A tryptophan on one strand of the target, a fimbrial protein from Enterobacteriaceae, marked the site for a 68-residue minibinder. The structures described here and all effects on binding were computed, and none was measured.

Target sequence: MSMNQWIGMLLSAGMLLSGTVRAEECQITLSRTKIDYNQIRRDDIVSTTQNWHKLSEWEVNVNVSCSEMHQMAVLVQGSAGEKGRFLFGARGGVGLKVENITVDGKSYSAGKTVDQLNFTPESGTTSPLYVRNNEAVIAVENNVVPQGKQMSFRVMLFPVLNESMFSGNTDNTTIEADIAWRLLIK

Starting binder: DEVILENGGRRYPVALESALVIEGPGSAPDKYYLIYLDERMRLRMLRISREAAEALAEAIEEFRRRQQ

Predicted complex (target, then binder):
Amino acid sequence: MSMNQWIGMLLSAGMLLSGTVRAEECQITLSRTKIDYNQIRRDDIVSTTQNWHKLSEWEVNVNVSCSEMHQMAVLVQGSAGEKGRFLFGARGGVGLKVENITVDGKSYSAGKTVDQLNFTPESGTTSPLYVRNNEAVIAVENNVVPQGKQMSFRVMLFPVLNESMFSGNTDNTTIEADIAWRLLIK
Amino acid sequence: DEVILENGGRRYPVALESALVIEGPGSAPDKYYLIYLDERMRLRMLRISREAAEALAEAIEEFRRRQQ
Repeated sequence: MSMNQWIGMLLSAGMLLSGTVRAEECQITLSRTKIDYNQIRRDDIVSTTQNWHKLSEWEVNVNVSCSEMHQMAVLVQGSAGEKGRFLFGARGGVGLKVENITVDGKSYSAGKTVDQLNFTPESGTTSPLYVRNNEAVIAVENNVVPQGKQMSFRVMLFPVLNESMFSGNTDNTTIEADIAWRLLIK
Repeated sequence: DEVILENGGRRYPVALESALVIEGPGSAPDKYYLIYLDERMRLRMLRISREAAEALAEAIEEFRRRQQ
């Protein structure tokens, strides 16, 4: 016959909660900047071709930070739309341009790759760099992706709207360009 | 820098720095839309009322004036 020691051995509130938190080796963050040159206008929509409207551009800054040296690539994935854009509502698109890429504070040419394993740069790219679904943004010097701990670049998102997006079917529905950003390292 | 937009029974926190209000094209006159970047940097578009469009346009203009 014995009383349970559990009743008499309640620990005081002095126990500290400690746990090992595993931090990721690398982190990717995005931030927006303001639109400096767009205001409310009835004429903000410009029709350049049948049923298509180009708007202003939105700037997003992409930052990668790693604890070790890596070759870094930022893969962009979403739903493909027309003309190399990402899908945005019915037949609308969001184009993606990249510029001002740096690795560890040094400026590089912006490139892209579809080779998620070796990061082989695509040839014949332009400035500004246009990025399509399932392409990864890389820094390039002498046809090689540099190693570093930190990479940053500027993304310009530019919507191109189709007249069908202004139908009543969009009432009370939020349209979004569902673009995912994934860091690849090696 | 945010305003809360109430639209269709939902509440939308809208960062004014990324917000643009437009009127629809000739095929959709008197329709108004908000385009903005949300907190996950997704470009979003939704239809809004004329009253909301006017209020947002004024808030955006005031915000931009304060930035000069």

That tryptophan, target Trp58, lay against binder Leu20, Ile35, Leu37 and Leu43. Each variant carried one or two swaps in the binder and was compared with the parent sequence, the best design up to that point.

The first variant combined Ile22Trp in strand 3 with Arg44Lys in strand 5. Ile22 had touched target Phe166, while Arg44 had met target Thr174 and formed a salt bridge with Glu176. Checked in silico, the pair looked like an upgrade. Trp22 reached target Ile45, Leu55 and Leu161 as well as Phe166, and Lys44 kept the salt bridge. The larger ring plausibly covered this hydrophobic patch more fully, although neither swap was tested alone. Both were carried forward.

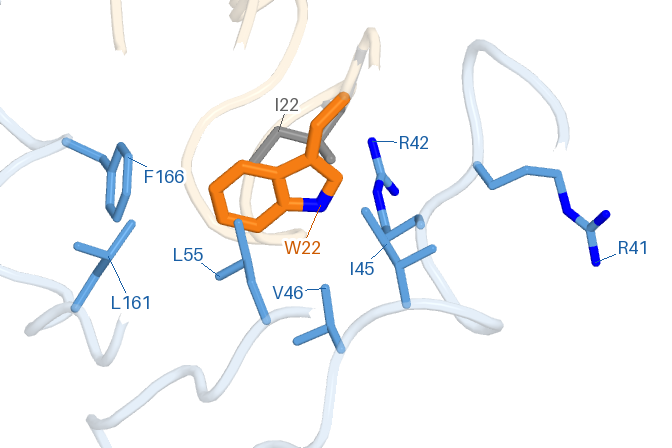
Ile22Trp is shown with the old side chain in gray, the new one in orange and target residues, including Ile45, Leu55, Leu161 and Phe166, in blue. Only one of the repeated predictions is pictured each time, with dashes for its possible hydrogen bonds; the text counts only contacts that most of the models share.

Glu17Asp shortened a loop residue that lay against target Arg32 and Lys34, with a salt bridge to Arg32 and a backbone hydrogen bond to Ile35. The prediction was that binding went up. Asp17 kept all these contacts, and binder Val21 and Glu23 gained backbone hydrogen bonds to target Asn38 and Ile40, respectively. The shorter acid may have let the neighboring strand settle against the target loop. The swap joined the parent sequence.

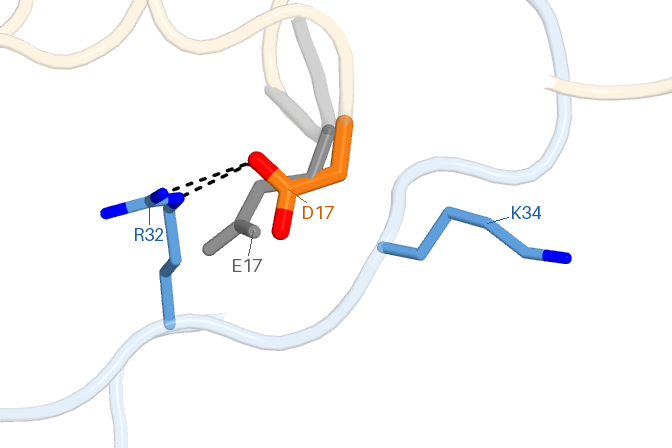
Glu17Asp is shown beside target Arg32 and Lys34.

Glu61Asn removed a charge from a helix position with no stable target contact. When evaluated, it hurt predicted binding and was set aside. Asn61 made no stable contact either, but binder Val21 lost its backbone bonds to target Asn38 and Ile40. The local contacts did not explain this effect.

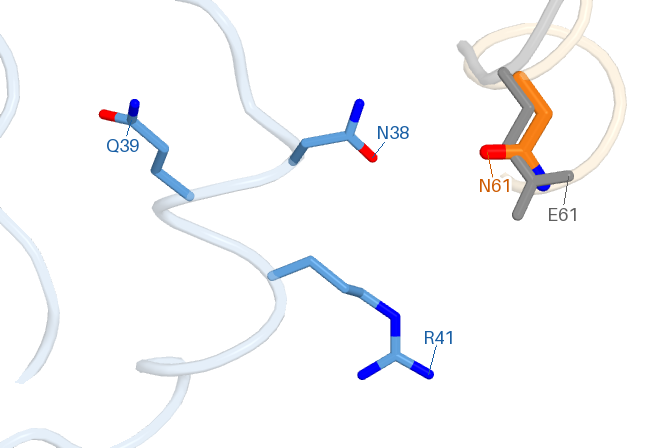
Glu61Asn is shown with target Asn38, Gln39 and Arg41.

Ala19Arg and Lys31Arg altered two loops. Ala19 had grazed target Ile35 and Asn38, and Lys31 had hydrogen-bonded to the target backbone at Phe166 and Gly168. In modelled binding, this variant was severely impaired. Arg19 reached target Trp58 and formed a salt bridge with Asp44, while Arg31 kept only the Phe166 bond. The binder shifted, and its Asp17 lost the backbone bond to target Ile35, suggesting that the new ion pair came at the expense of the overall fit. Neither swap was kept.

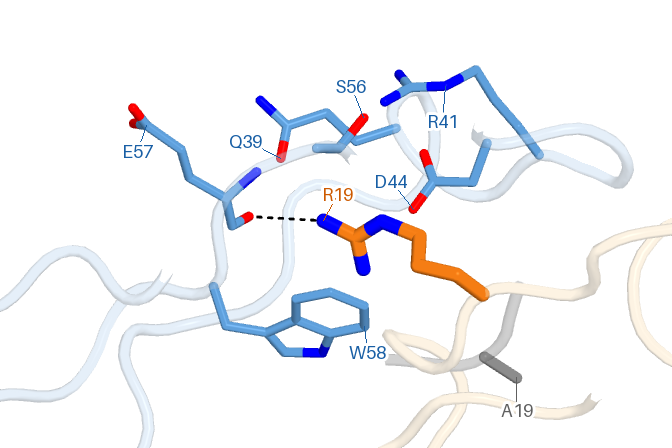
Ala19Arg is shown with target Asp44, Glu57 and Trp58, with the old binder laid onto the new pose.

Met41Tyr and Leu46Arg both fell in strand 5, where Met41 had nestled among target Leu30, Ser31, Arg32 and Val60, and Leu46 had brushed Thr173 and Thr174. With both present, the binder's hold was expected to loosen greatly, and the parent sequence stood. Tyr41 kept the same neighbors and added a hydrogen bond to the target Leu30 backbone, while Arg46 leaned on target Thr174, which lost its bond to binder Tyr12. Either a rigid ring at 41 or crowding near Thr174 could have been responsible.

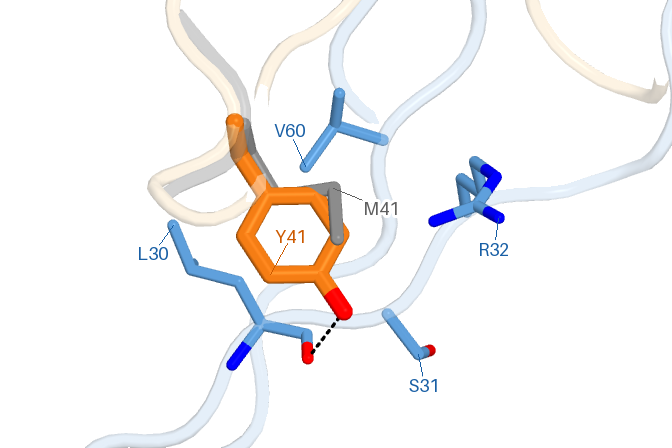
Met41Tyr is shown among target Leu30, Ser31, Arg32 and Val60.

Ser18Phe replaced a small loop residue whose backbone had hydrogen-bonded to target Trp58. Predicted affinity was sharply reduced, and the swap was dropped. Phe18 lay across target Arg32, Thr33 and Lys34, and the salt bridge from binder Asp17 moved from Arg32 to Lys34. The ring appeared to displace its neighbor from Arg32.

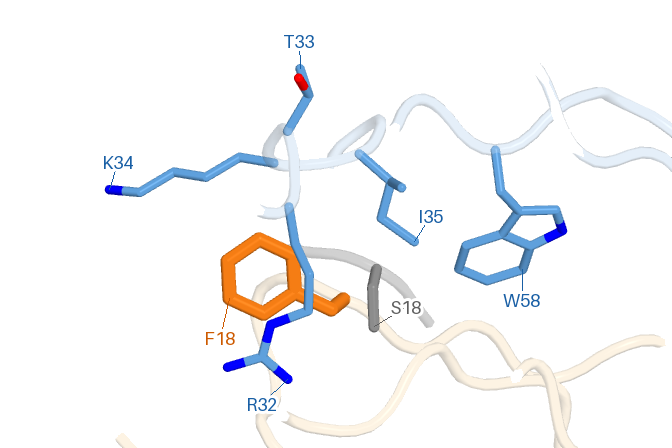
Ser18Phe is shown with target Arg32, Thr33, Lys34 and Trp58.

Lys44Arg and Arg47Pro changed two strand 5 residues that had formed salt bridges with target Glu176 and Asp171, respectively. In silico, the pair looked like a major downgrade and was not retained. Arg44 preserved its bridge, whereas Pro47 gave up target Asp171 and touched Asn172. Proline, uncharged and poorly suited to strands, seemed the likelier cause, but the two effects were not separated.

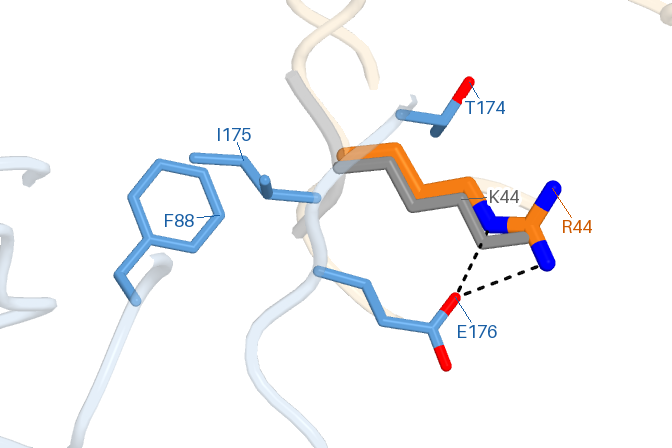
Lys44Arg is shown with target Phe88, Thr174, Ile175 and Glu176.

Ala19Leu enlarged the loop alanine that sat lightly against target Ile35 and Asn38. The computed call was that binding fell steeply, so alanine stayed. Leu19 only skimmed target Ile35 and Trp58, while binder Tyr12, Asp17 and Leu20 each lost a contact. Together with the arginine variant, this suggested little tolerance for bulk at position 19.

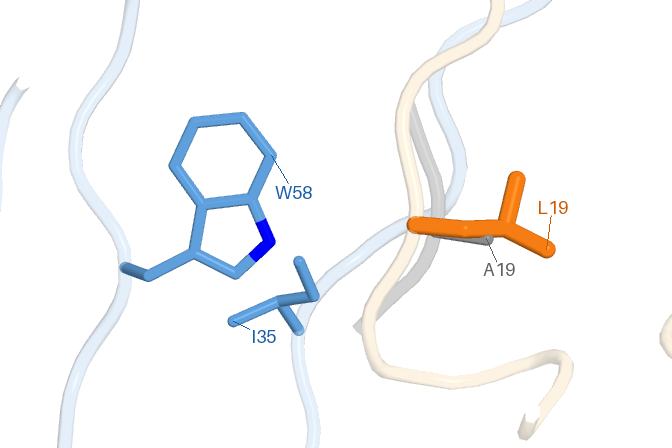
Ala19Leu is shown beside target Ile35 and Trp58.

Pro25Arg was paired with Gln67Asn. The loop proline had rested on target Phe166, and the helical glutamine had just reached target Lys34. On evaluation, the swaps badly hurt predicted binding and were discarded. Arg25 left Phe166 for a salt bridge with target Asp43, and Asn67 had no lasting contact. Losing proline's nonpolar surface and rigidity may have outweighed the new bridge, though Gln67Asn could have contributed.

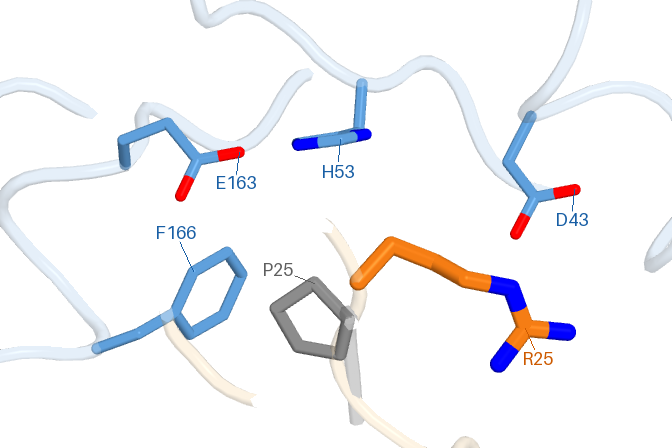
Pro25Arg is shown with target Asp43, His53, Glu163 and Phe166.

Lys31Arg was next combined with Met41Gly. Lys31 had bonded to the target backbone at Phe166 and Gly168, and Met41 had sat between target residues 30 to 32 and Val60. As for binding, the variant was predicted to be heavily impaired, and it was not kept. Arg31 again lacked the Gly168 bond, and Gly41 made only faint contact with target Leu30 and Leu157. Removing the methionine side chain probably left a gap, although its share of the loss was unknown.

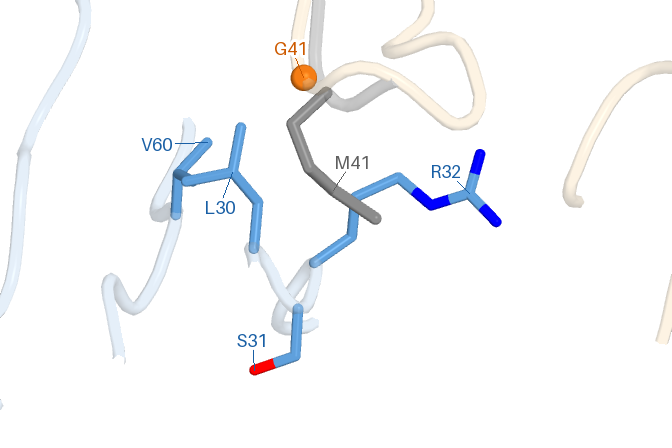
Met41Gly is shown among target Leu30, Ser31, Arg32 and Val60.

Tyr12Leu replaced a strand 2 residue that had hydrogen-bonded to target Thr174. With leucine in place, the modelled hold loosened markedly, so tyrosine remained. Leu12 found no steady partner, presumably because it was shorter and had no hydroxyl to offer the threonine.

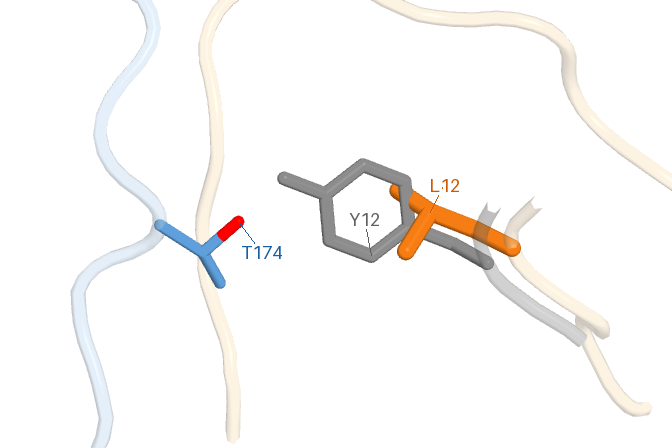
Tyr12Leu is shown with target Thr174.

Tyr33Lys exchanged a strand 4 ring that had lain against target Phe166. Computed affinity was much reduced, and the parent sequence was retained. Lys33 still touched Phe166 and added a hydrogen bond to the target Met165 backbone, but binder Leu20 and Val21 lost contacts with target Asn38. A flexible, charged chain was probably a poor substitute for an aromatic face beside phenylalanine.

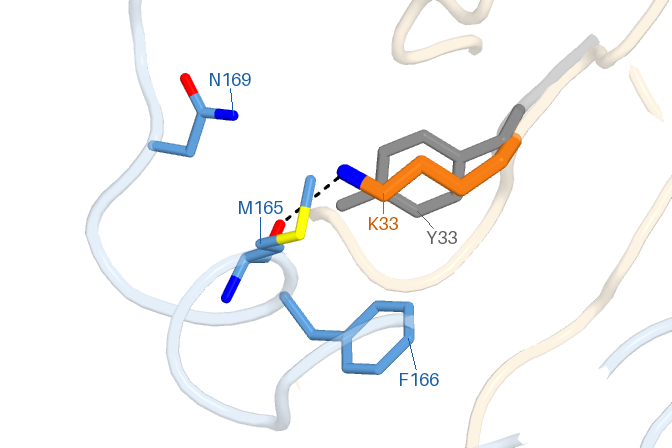
Tyr33Lys is shown with target Met165, Phe166 and Asn169.

Asp17Tyr revisited the loop acid that touched target Lys34 and paired with Arg32. Checked computationally, it looked like a downgrade and was left out. Tyr17 kept the backbone bond to target Ile35, but lost Lys34 and offered Arg32 a hydrogen bond in place of the salt bridge. A negative charge seemed better matched to these two basic residues.

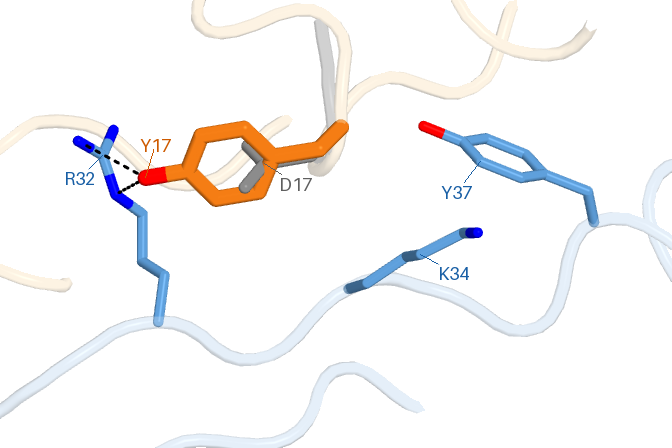
Asp17Tyr is shown with target Arg32, Lys34 and Tyr37.

Asp17Leu replaced the same acid, this time alongside Ile35Val at a binder strand 4 position that had touched target Trp58. The call for this pair put predicted binding far down, and neither swap advanced. The binder moved, and Leu17 met target Arg32 and Trp58 with neither the salt bridge nor the backbone bond. Binder Val35 contacted target Leu55, Trp58 and Phe88. The result fitted a preference for an acid at 17, without excluding an effect of the valine.

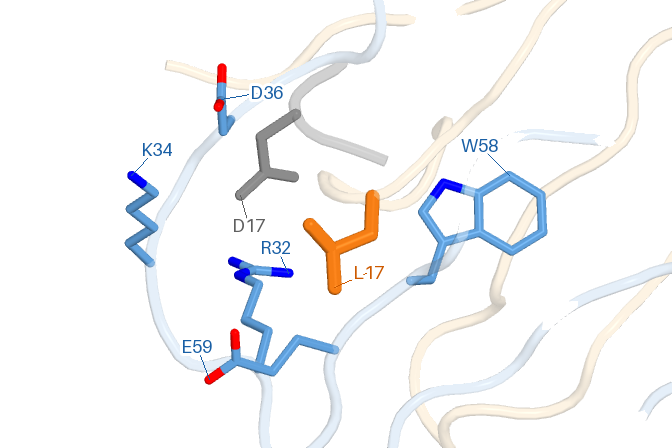
Asp17Leu is shown with target Arg32, Lys34 and Trp58, with the old binder laid onto the new pose.

Lys31Met and Ala57Phe changed the lysine bonded to the target backbone at Phe166 and Gly168 and a helical alanine that grazed target Gln39. Evaluated together, they hurt modelled binding and were not adopted. Met31 lost both hydrogen bonds and scarcely reached Phe166, while Phe57 leaned on target Arg42. Loss of the lysine amine was a plausible cause, though it was not isolated.

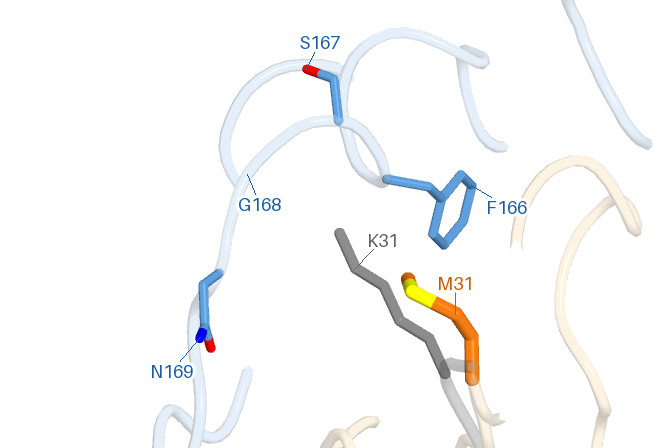
Lys31Met is shown with target Phe166, Ser167, Gly168 and Asn169.

Arg40His accompanied Arg64Glu. Arg40, in a loop, had brushed target Leu30. Arg64, in the helix, had touched target Asn38, bonded to the target Ile35 backbone and sat near the similarly charged Lys34. Expected affinity after these swaps was reduced, leaving the parent sequence in place. His40 remained peripheral, while Glu64 formed a salt bridge with target Lys34 and touched Tyr37 but gave up Ile35 and Asn38. Better charge matching apparently did not repay the lost contacts, although His40 may have played a part.

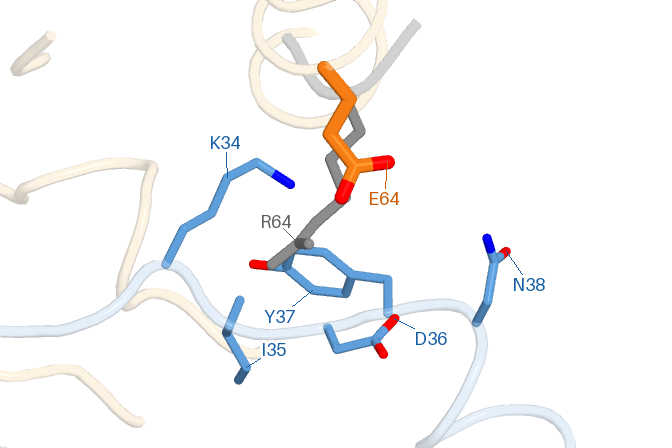
Arg64Glu is shown with target Lys34, Ile35, Tyr37 and Asn38.

The best design overall carried Glu17Asp, Ile22Trp and Arg44Lys. It was predicted to bind far better than the starting binder, and its interface was modelled with confidence.

Final binder: DEVILENGGRRYPVALDSALVWEGPGSAPDKYYLIYLDERMRLKMLRISREAAEALAEAIEEFRRRQQ

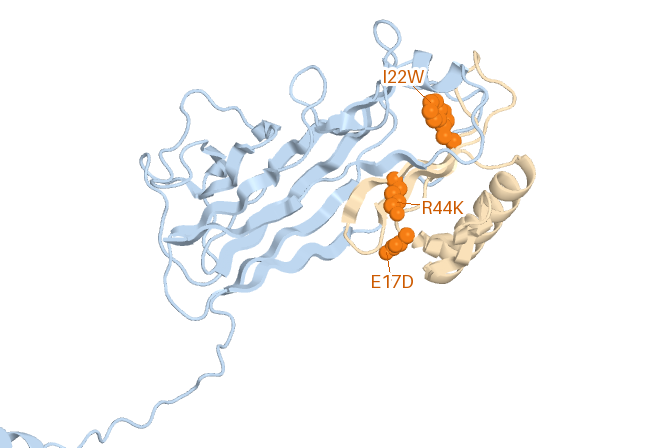
The whole final complex is shown with the target in pale blue, the binder in pale orange and the side chains that differ from the start as orange spheres.

The predictions favored a binder that paired its backbone with two stretches of the target: binder Asp17, Val21 and Glu23 with target Ile35, Asn38 and Ile40, and binder Leu43 and Met45 with target Ala177 and Ile175. Between these, aliphatic side chains at binder positions 20, 35, 37 and 43 surrounded target Trp58, while binder Trp22, Pro25, Tyr33 and Met45 gathered around target Phe166. Single swaps supported a short acid at binder position 17, small residues at 18 and 19, tyrosines at 12 and 33 and, for unclear reasons, glutamate at 61. Paired swaps pointed less firmly to a large aromatic at 22, proline at 25, lysine at 31, methionine at 41, arginine at 64 and basic residues at 44 and 47 facing target Glu176 and Asp171. The predictions disfavored bulk at 18 or 19, loss of the charge at 17, and new polar contacts that came at the cost of existing packing or backbone bonds, particularly those of binder Leu20 and Val21 with target Asn38.